# Nanobody variants against Corynebacterium HypA

The target was the putative hydrogenase nickel insertion protein HypA from Corynebacterium.

Target sequence: MTSTVVVFHIATPARLGARFESVHEVALSTQLARLVSKAAEGRRVLTVRLEIGALRQVVPETLVYAWGFVTKNTQLEGAELDVAWVPVRLRCAEGHVTEKQGWGFGCDYCDASTTVVTGEEFRVIDIDVEAS

Starting nanobody, numbered sequentially along its chain: QVQLQESGGGLVQPGGSLRLSCAASGFTFSSYMMSWVRQAPGEGREWVSSIYSDPSTKYYDDSVKGRFTIARDNVKNTLYLLMDSLKSDDTAVYYCTTLVSIEGGGKSEAVWGQGTQVTVSS

The two are predicted to dock like this:
């Protein structure tokens, strides 16, 4: 039997001038493993659902490798990452909302300055565990 | 104060090459993703290329792949765009841009340079 455990953990990036503090995929995977292990409470984890923003500078293939490395010989070994990649969305001073395919940072409708609405996420949504 | 200043634009014939530079100051350049965006007269802004803080991770719009190369020097706080095999469609003002934090609330705001003009014509 499989159970879904809701986690809703938001990893807040450091505020001190830089957008990322520990973007290296091994460091991210280590943090993720700690959060997931706590949520699992000793149960075998099958799937981890998380959101990662495009601005987190994560390389998908490297993240998958790092996750395998960090979880090997642990209770998390074999758990699959299910990543929802969150695109950059911007709001301009005129109120327009723009979603960017790349990392262009301007409004699609005007020249007003923009701020980020989405794209900075690193969040575990839930996990699937084996029921006993 | 965060500042970005582009240079290296000019007039070039089709098939020619240019190297654009973007000098950065007022933030920890080596920690930020950087992008090039261009705008032709009367048109919207078009994303060209981005580079992670790790300089080996680079992305390009399909229209410039194989012709343009993005690079950065994290010691000199400088972003580059090496443009080869230029076409008339590449004529635009080229901007470098990044997202920087404002305040202690985690908000990010786009910062732009003033741009450098690239003109490709025979």

All structures and binding outcomes here were computed rather than measured, and should be read as predictions.

## 1. Position 35

Carrying isoleucine in place of Ser35, in CDR1, the binder was predicted to bind far worse than the starting sequence, which remained the working design. Ser35 had hydrogen-bonded to the backbone of target Trp103, whereas the variant could not be placed reliably. Isoleucine, larger and lacking a hydroxyl, probably suited this polar contact poorly.

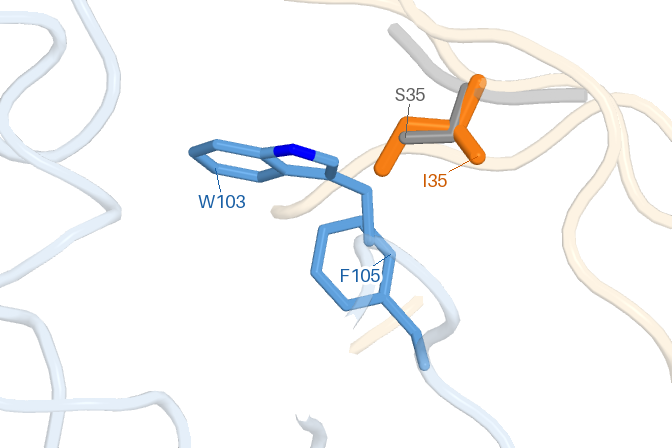
Isoleucine (orange) in place of binder Ser35 (gray), with target Trp103 and Phe105 (blue). These views use one predicted model apiece and draw its polar contacts as dashes; only those that persist from model to model count as bonds in the text.

## 2. Positions 33 and 110

Leucine in place of Met33 in CDR1, with asparagine in place of Ala110 in CDR3, was expected to weaken binding greatly. Met33 had rested against target Gln57 and Trp103, while Ala110 touched target Phe105 and paired with the backbone of Thr114. No dependable complex emerged, neither edit could be blamed alone, and both were dropped.

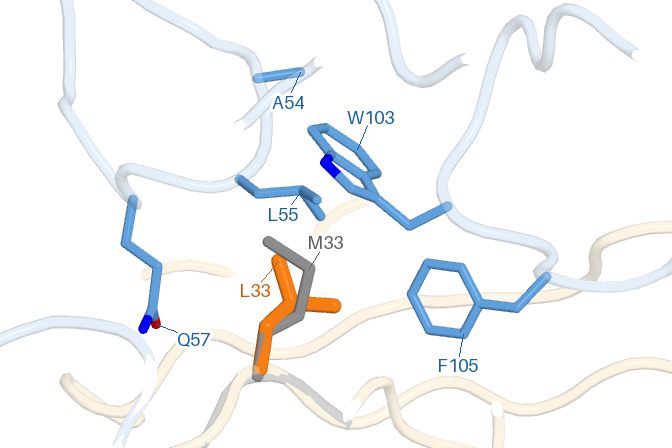
Leucine in place of Met33, overlaid on the earlier pose, with target Leu55, Gln57, Trp103 and Phe105.

## 3. Position 33

With asparagine in place of Met33, the binder's predicted grip was far looser than before, and the edit was discarded. Its position on the target became uncertain. A short, polar amide probably could not reproduce methionine's packing against target Gln57 and Trp103.

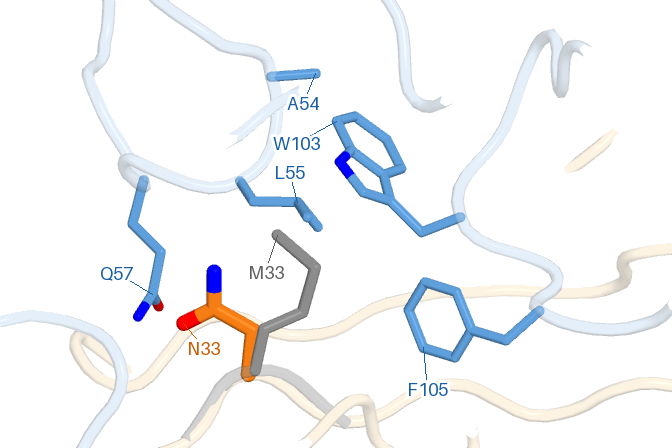
Asparagine in place of Met33, overlaid on the earlier pose, with target Leu55, Gln57, Trp103 and Phe105.

## 4. Positions 52 and 104

Next to the working design, the variant with leucine in place of Tyr52 and tryptophan in place of Gly104 was predicted to bind far worse. Tyr52, in CDR2, had lain against target Gln57; Gly104, in CDR3, had no lasting partner. The variant gave no trustworthy bound arrangement and was set aside. Losing an aromatic ring, burdening a flexible loop, or both might have been responsible.

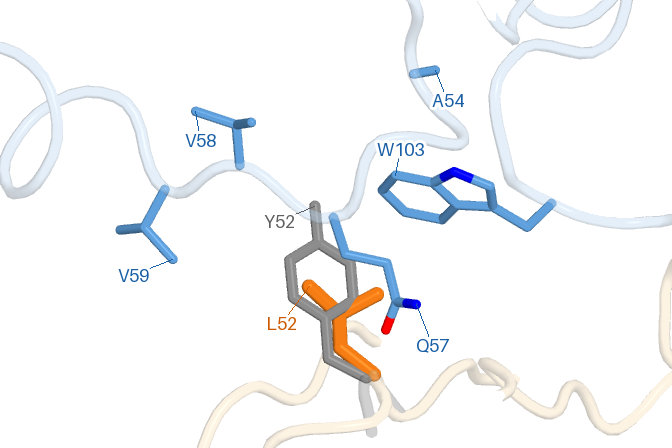
Leucine in place of Tyr52, overlaid on the earlier pose, with target Gln57, Val59 and Trp103.

## 5. Position 101

With arginine in place of Ser101, in CDR3, the computed affinity was far higher than that of the working design. Serine had only grazed target Arg15 and Ala18, whereas arginine formed a salt bridge with target Glu120. Its length and positive charge apparently let it engage a carboxylate that serine could not reach. The edit entered the working design.

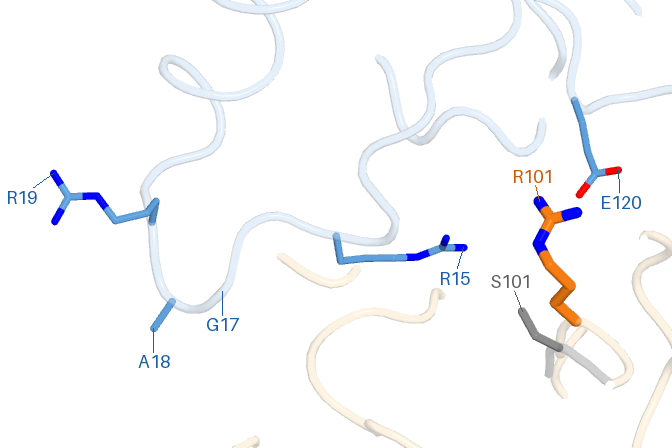
Arginine in place of Ser101, with target Arg15, Ala18 and Glu120.

## 6. Position 97

Carrying phenylalanine in place of Thr97, in CDR3, the binder was predicted to bind far worse than the working design. Threonine had sat against target Phe105, but the variant could not be positioned with confidence. The large ring plausibly overfilled the available space, and threonine was retained.

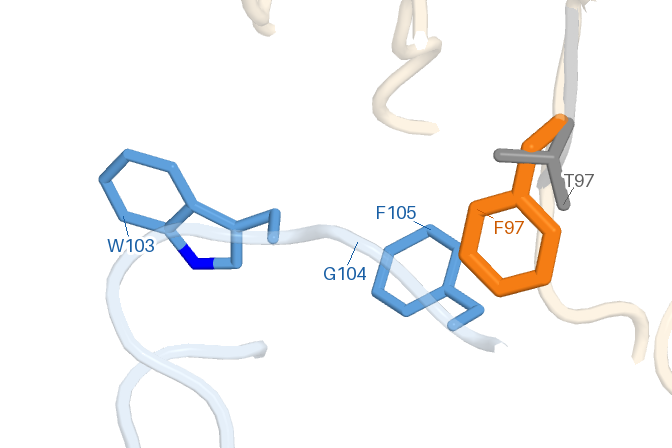
Phenylalanine in place of Thr97, overlaid on the earlier pose, with target Trp103, Gly104 and Phe105.

## 7. Position 32

Aspartate in place of Tyr32, in CDR1, was expected to weaken binding and was not kept. Tyrosine had brushed target Gln57, and aspartate made similarly faint contact with Gln57 and Arg15. Elsewhere, binder Val37 gained packing against target Gly104. These contacts did not explain the decline.

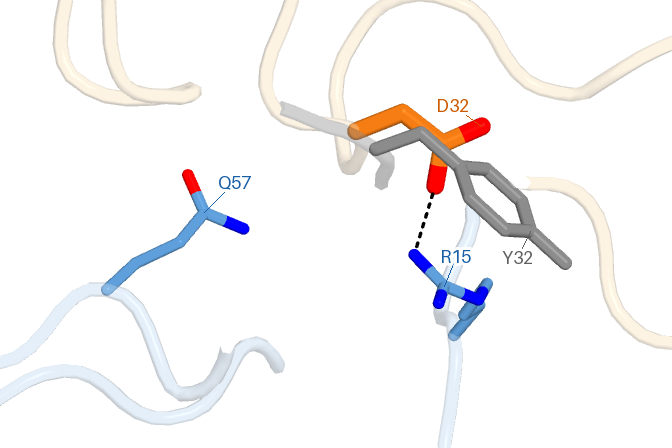
Aspartate in place of Tyr32, with target Arg15 and Gln57.

## 8. Positions 52 and 97

With tryptophan in place of Tyr52 and serine in place of Thr97, the modelled grip was looser than before. Tryptophan kept tyrosine's contacts with target Gln57 and Val59 and added Val58. Serine scarcely reached target Phe105, although binder Ser35 now met that ring. Losing threonine's methyl group may have cost useful packing, but the bulkier tryptophan could also have contributed. Neither edit was kept.

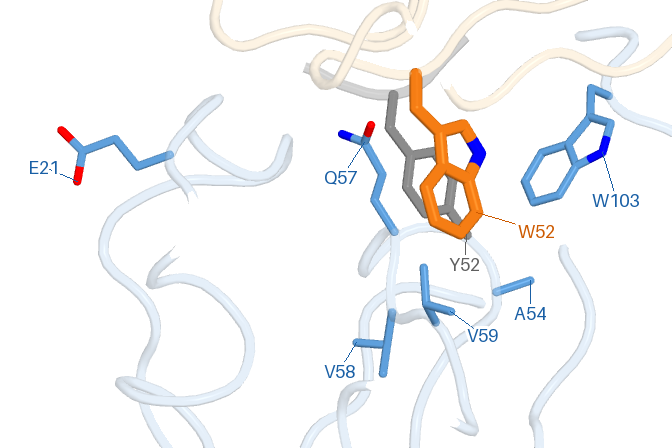
Tryptophan in place of Tyr52, with target Gln57, Val58, Val59 and Trp103.

## 9. Position 57

Next to the working design, the variant with serine in place of Thr57, in CDR2, was predicted to bind worse. Both side chains only skimmed target Val59, so the contacts offered no clear reason. Threonine stayed.

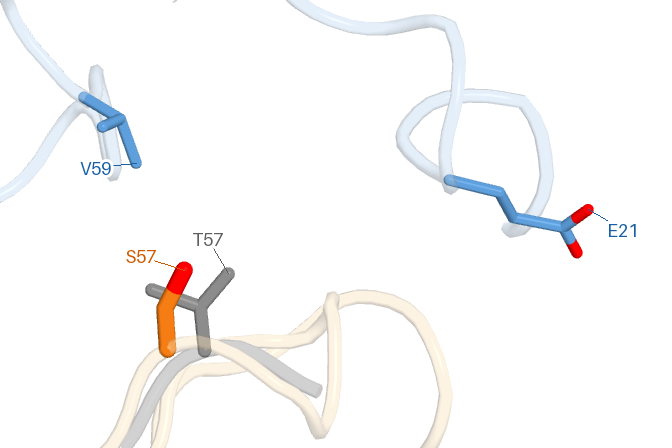
Serine in place of binder Thr57, with target Glu21 and Val59.

## 10. Positions 35 and 50

With phenylalanine in place of both Ser35 and Ser50, the computed affinity was far lower than that of the working design, which stood unchanged. Ser35 had bonded to the backbone of target Trp103, and Ser50, in CDR2, had nestled against the same residue. No reliable complex was obtained. The two rings probably left too little room for that tryptophan, though their effects were not separated.

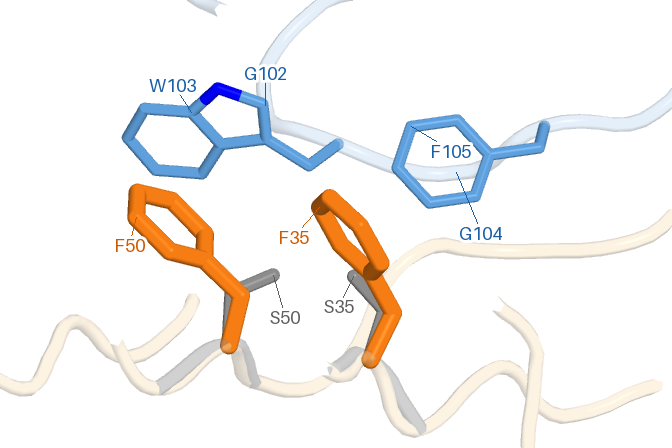
Phenylalanines in place of Ser35 and Ser50, overlaid on the earlier pose, with target Gly102 through Phe105.

## 11. Positions 108 and 109

Carrying histidine in place of Ser108 and glutamine in place of Glu109, both in CDR3, the binder was predicted to bind worse than the working design. Histidine preserved the backbone pairing and packing with target Val116 and the hydrogen bond to Glu120, against which it now also pressed. Glutamine lay against target Thr115, as glutamate had. The contacts left the loss unexplained, and the pair was dropped.

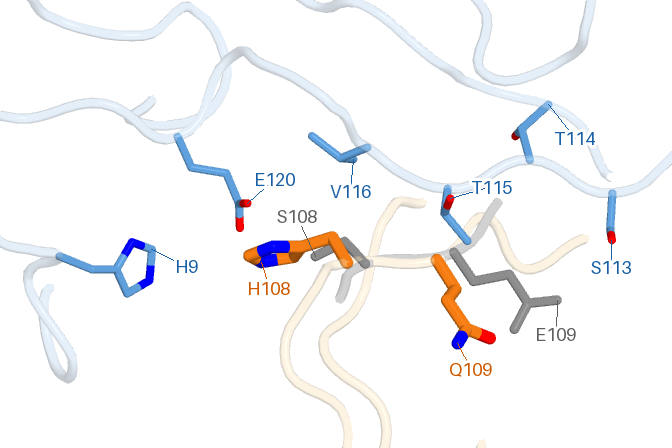
Histidine and glutamine in place of Ser108 and Glu109, with target Thr115, Val116 and Glu120.

## 12. Position 52

Phenylalanine in place of Tyr52 was expected to improve binding, and it joined the working design. The ring still met target Gln57 and Val59 and now also reached Trp103. Removing the hydroxyl may have let it settle more closely against this largely nonpolar patch.

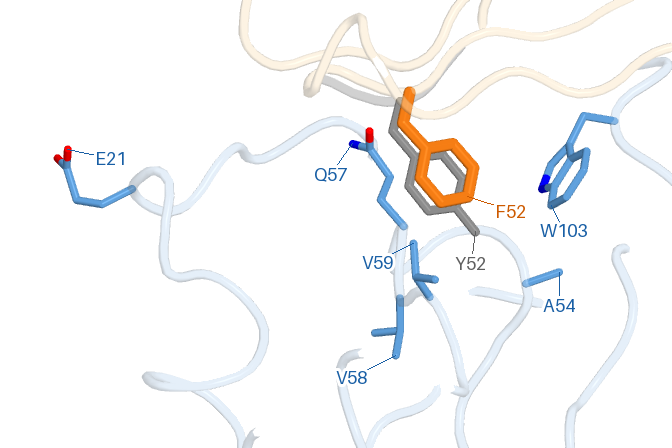
Phenylalanine in place of Tyr52, with target Gln57, Val59 and Trp103.

## 13. Position 107

With threonine in place of Lys107, in CDR3, the predicted grip was about as tight as before. Lysine had leaned on target Thr115, whereas threonine hydrogen-bonded to the backbone of target Val116. One interaction seemingly compensated for the other, and the working design kept lysine.

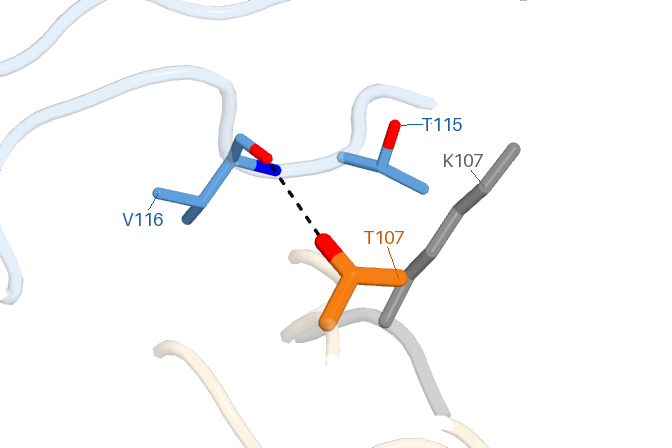
Threonine in place of Lys107, with target Thr115 and Val116.

## 14. Positions 33 and 108

Next to the working design, the variant with phenylalanine in place of Met33 and arginine in place of Ser108 was predicted to bind far worse. Phenylalanine added target Leu55 and Phe105 to methionine's partners. Arginine maintained the contacts with target Val116, reached Leu16 and formed a salt bridge with Glu120. However, binder Ser31 lost its backbone hydrogen bond to target Gln57. The ring may have displaced CDR1, or the arginine may have competed with binder Arg101 for the same carboxylate. Both edits were discarded.

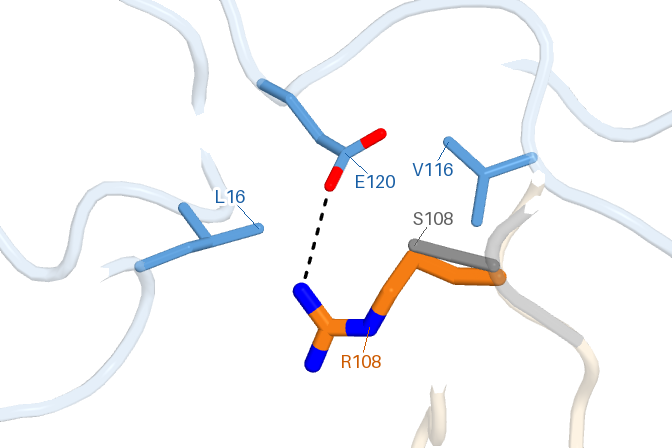
Arginine in place of Ser108, with target Leu16, Val116 and Glu120.

## 15. Positions 32 and 33

With threonine in place of Tyr32 and isoleucine in place of Met33, the computed affinity was higher than that of the working design, and both edits were carried forward. Isoleucine retained target Gln57 and Trp103 as partners and gained Leu55 and Phe105. Tyr32 had by now rested on target Leu16, while threonine merely brushed Gln57.

Elsewhere, binder Trp47 and Thr97 lost their packing against target Trp103 and Phe105, respectively, and binder Ser53 lost a hydrogen bond to target Gln57. Compact, branched isoleucine may have filled the hydrophobic site well enough to outweigh these losses, but neither edit was tested alone.

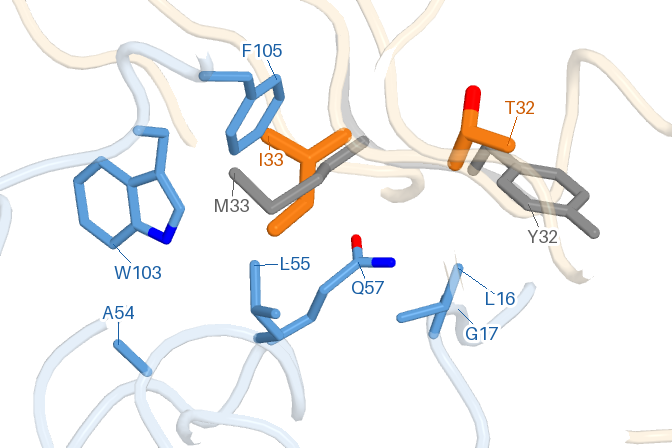
Threonine and isoleucine in place of Tyr32 and Met33, with target Leu16, Leu55, Gln57, Trp103 and Phe105.

## 16. Position 54

Carrying serine in place of Asp54, in CDR2, the binder was predicted to bind much like the working design. Aspartate had made glancing contact with target Glu21, and serine did so with Glu21 and Ala18. The position appeared peripheral, and aspartate remained.

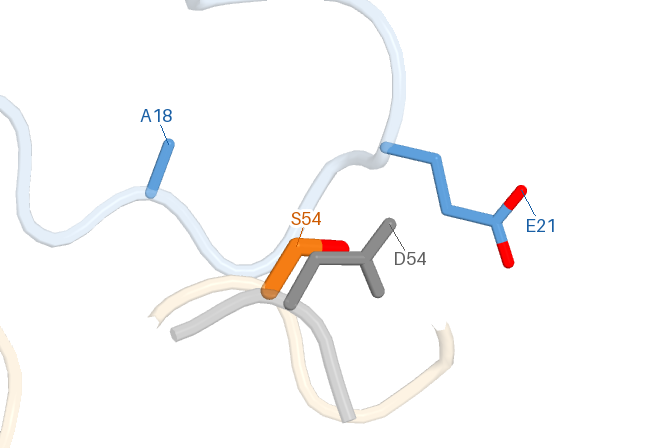
Serine in place of binder Asp54, with target Ala18 and Glu21.

## What the predictions favored

The best design came from trial 15 and was predicted to bind far better than the start, with a confidently modelled interface. It differed from the start in carrying Thr32, Ile33, Phe52 and Arg101.

Final sequence: QVQLQESGGGLVQPGGSLRLSCAASGFTFSSTIMSWVRQAPGEGREWVSSIFSDPSTKYYDDSVKGRFTIARDNVKNTLYLLMDSLKSDDTAVYYCTTLVRIEGGGKSEAVWGQGTQVTVSS

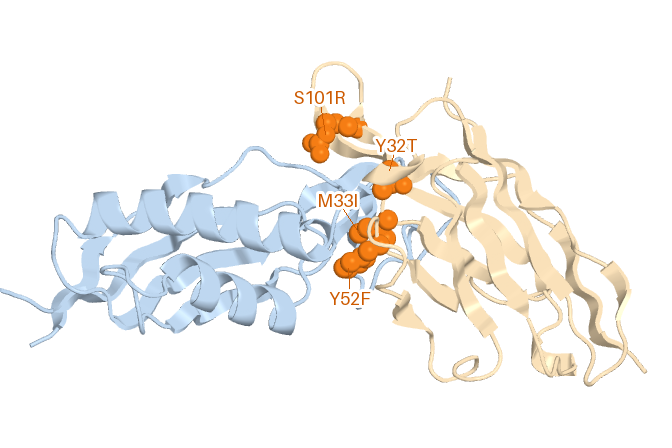
The final complex, with the target pale blue, the binder pale orange and the side chains that differ from the start as orange spheres.

The modelled interface centred on target Trp103 and Phe105. Binder Ser50, Phe52 and Tyr59 met the tryptophan, binder Leu99, Ala110 and Trp112 met the phenylalanine, and Ile33 touched both. Around this core, the backbones of binder Ser31 and Ser53 bonded to target Gln57, and those of Ser108 and Ala110 paired with the target strand at Val116 and Thr114. Binder Arg45 and Arg101 formed salt bridges with target Asp111 and Glu120, respectively.

On the binder, the predictions favored a long, positive side chain at 101, phenylalanine over tyrosine at 52, and a hydrophobic residue at 33, best seen as isoleucine alongside Thr32. They also favored keeping small hydroxyl-bearing residues at 35, 57 and 97. They disfavored bulk at 35 or 97, asparagine at 33, aspartate at 32 and serine at 57. Larger residues at 50, 104, 108 and 110 also fared poorly, though only in paired edits. Added contacts alone did not ensure better predicted binding; the target seemed to reward side chains that fitted around its two aromatic rings without crowding them.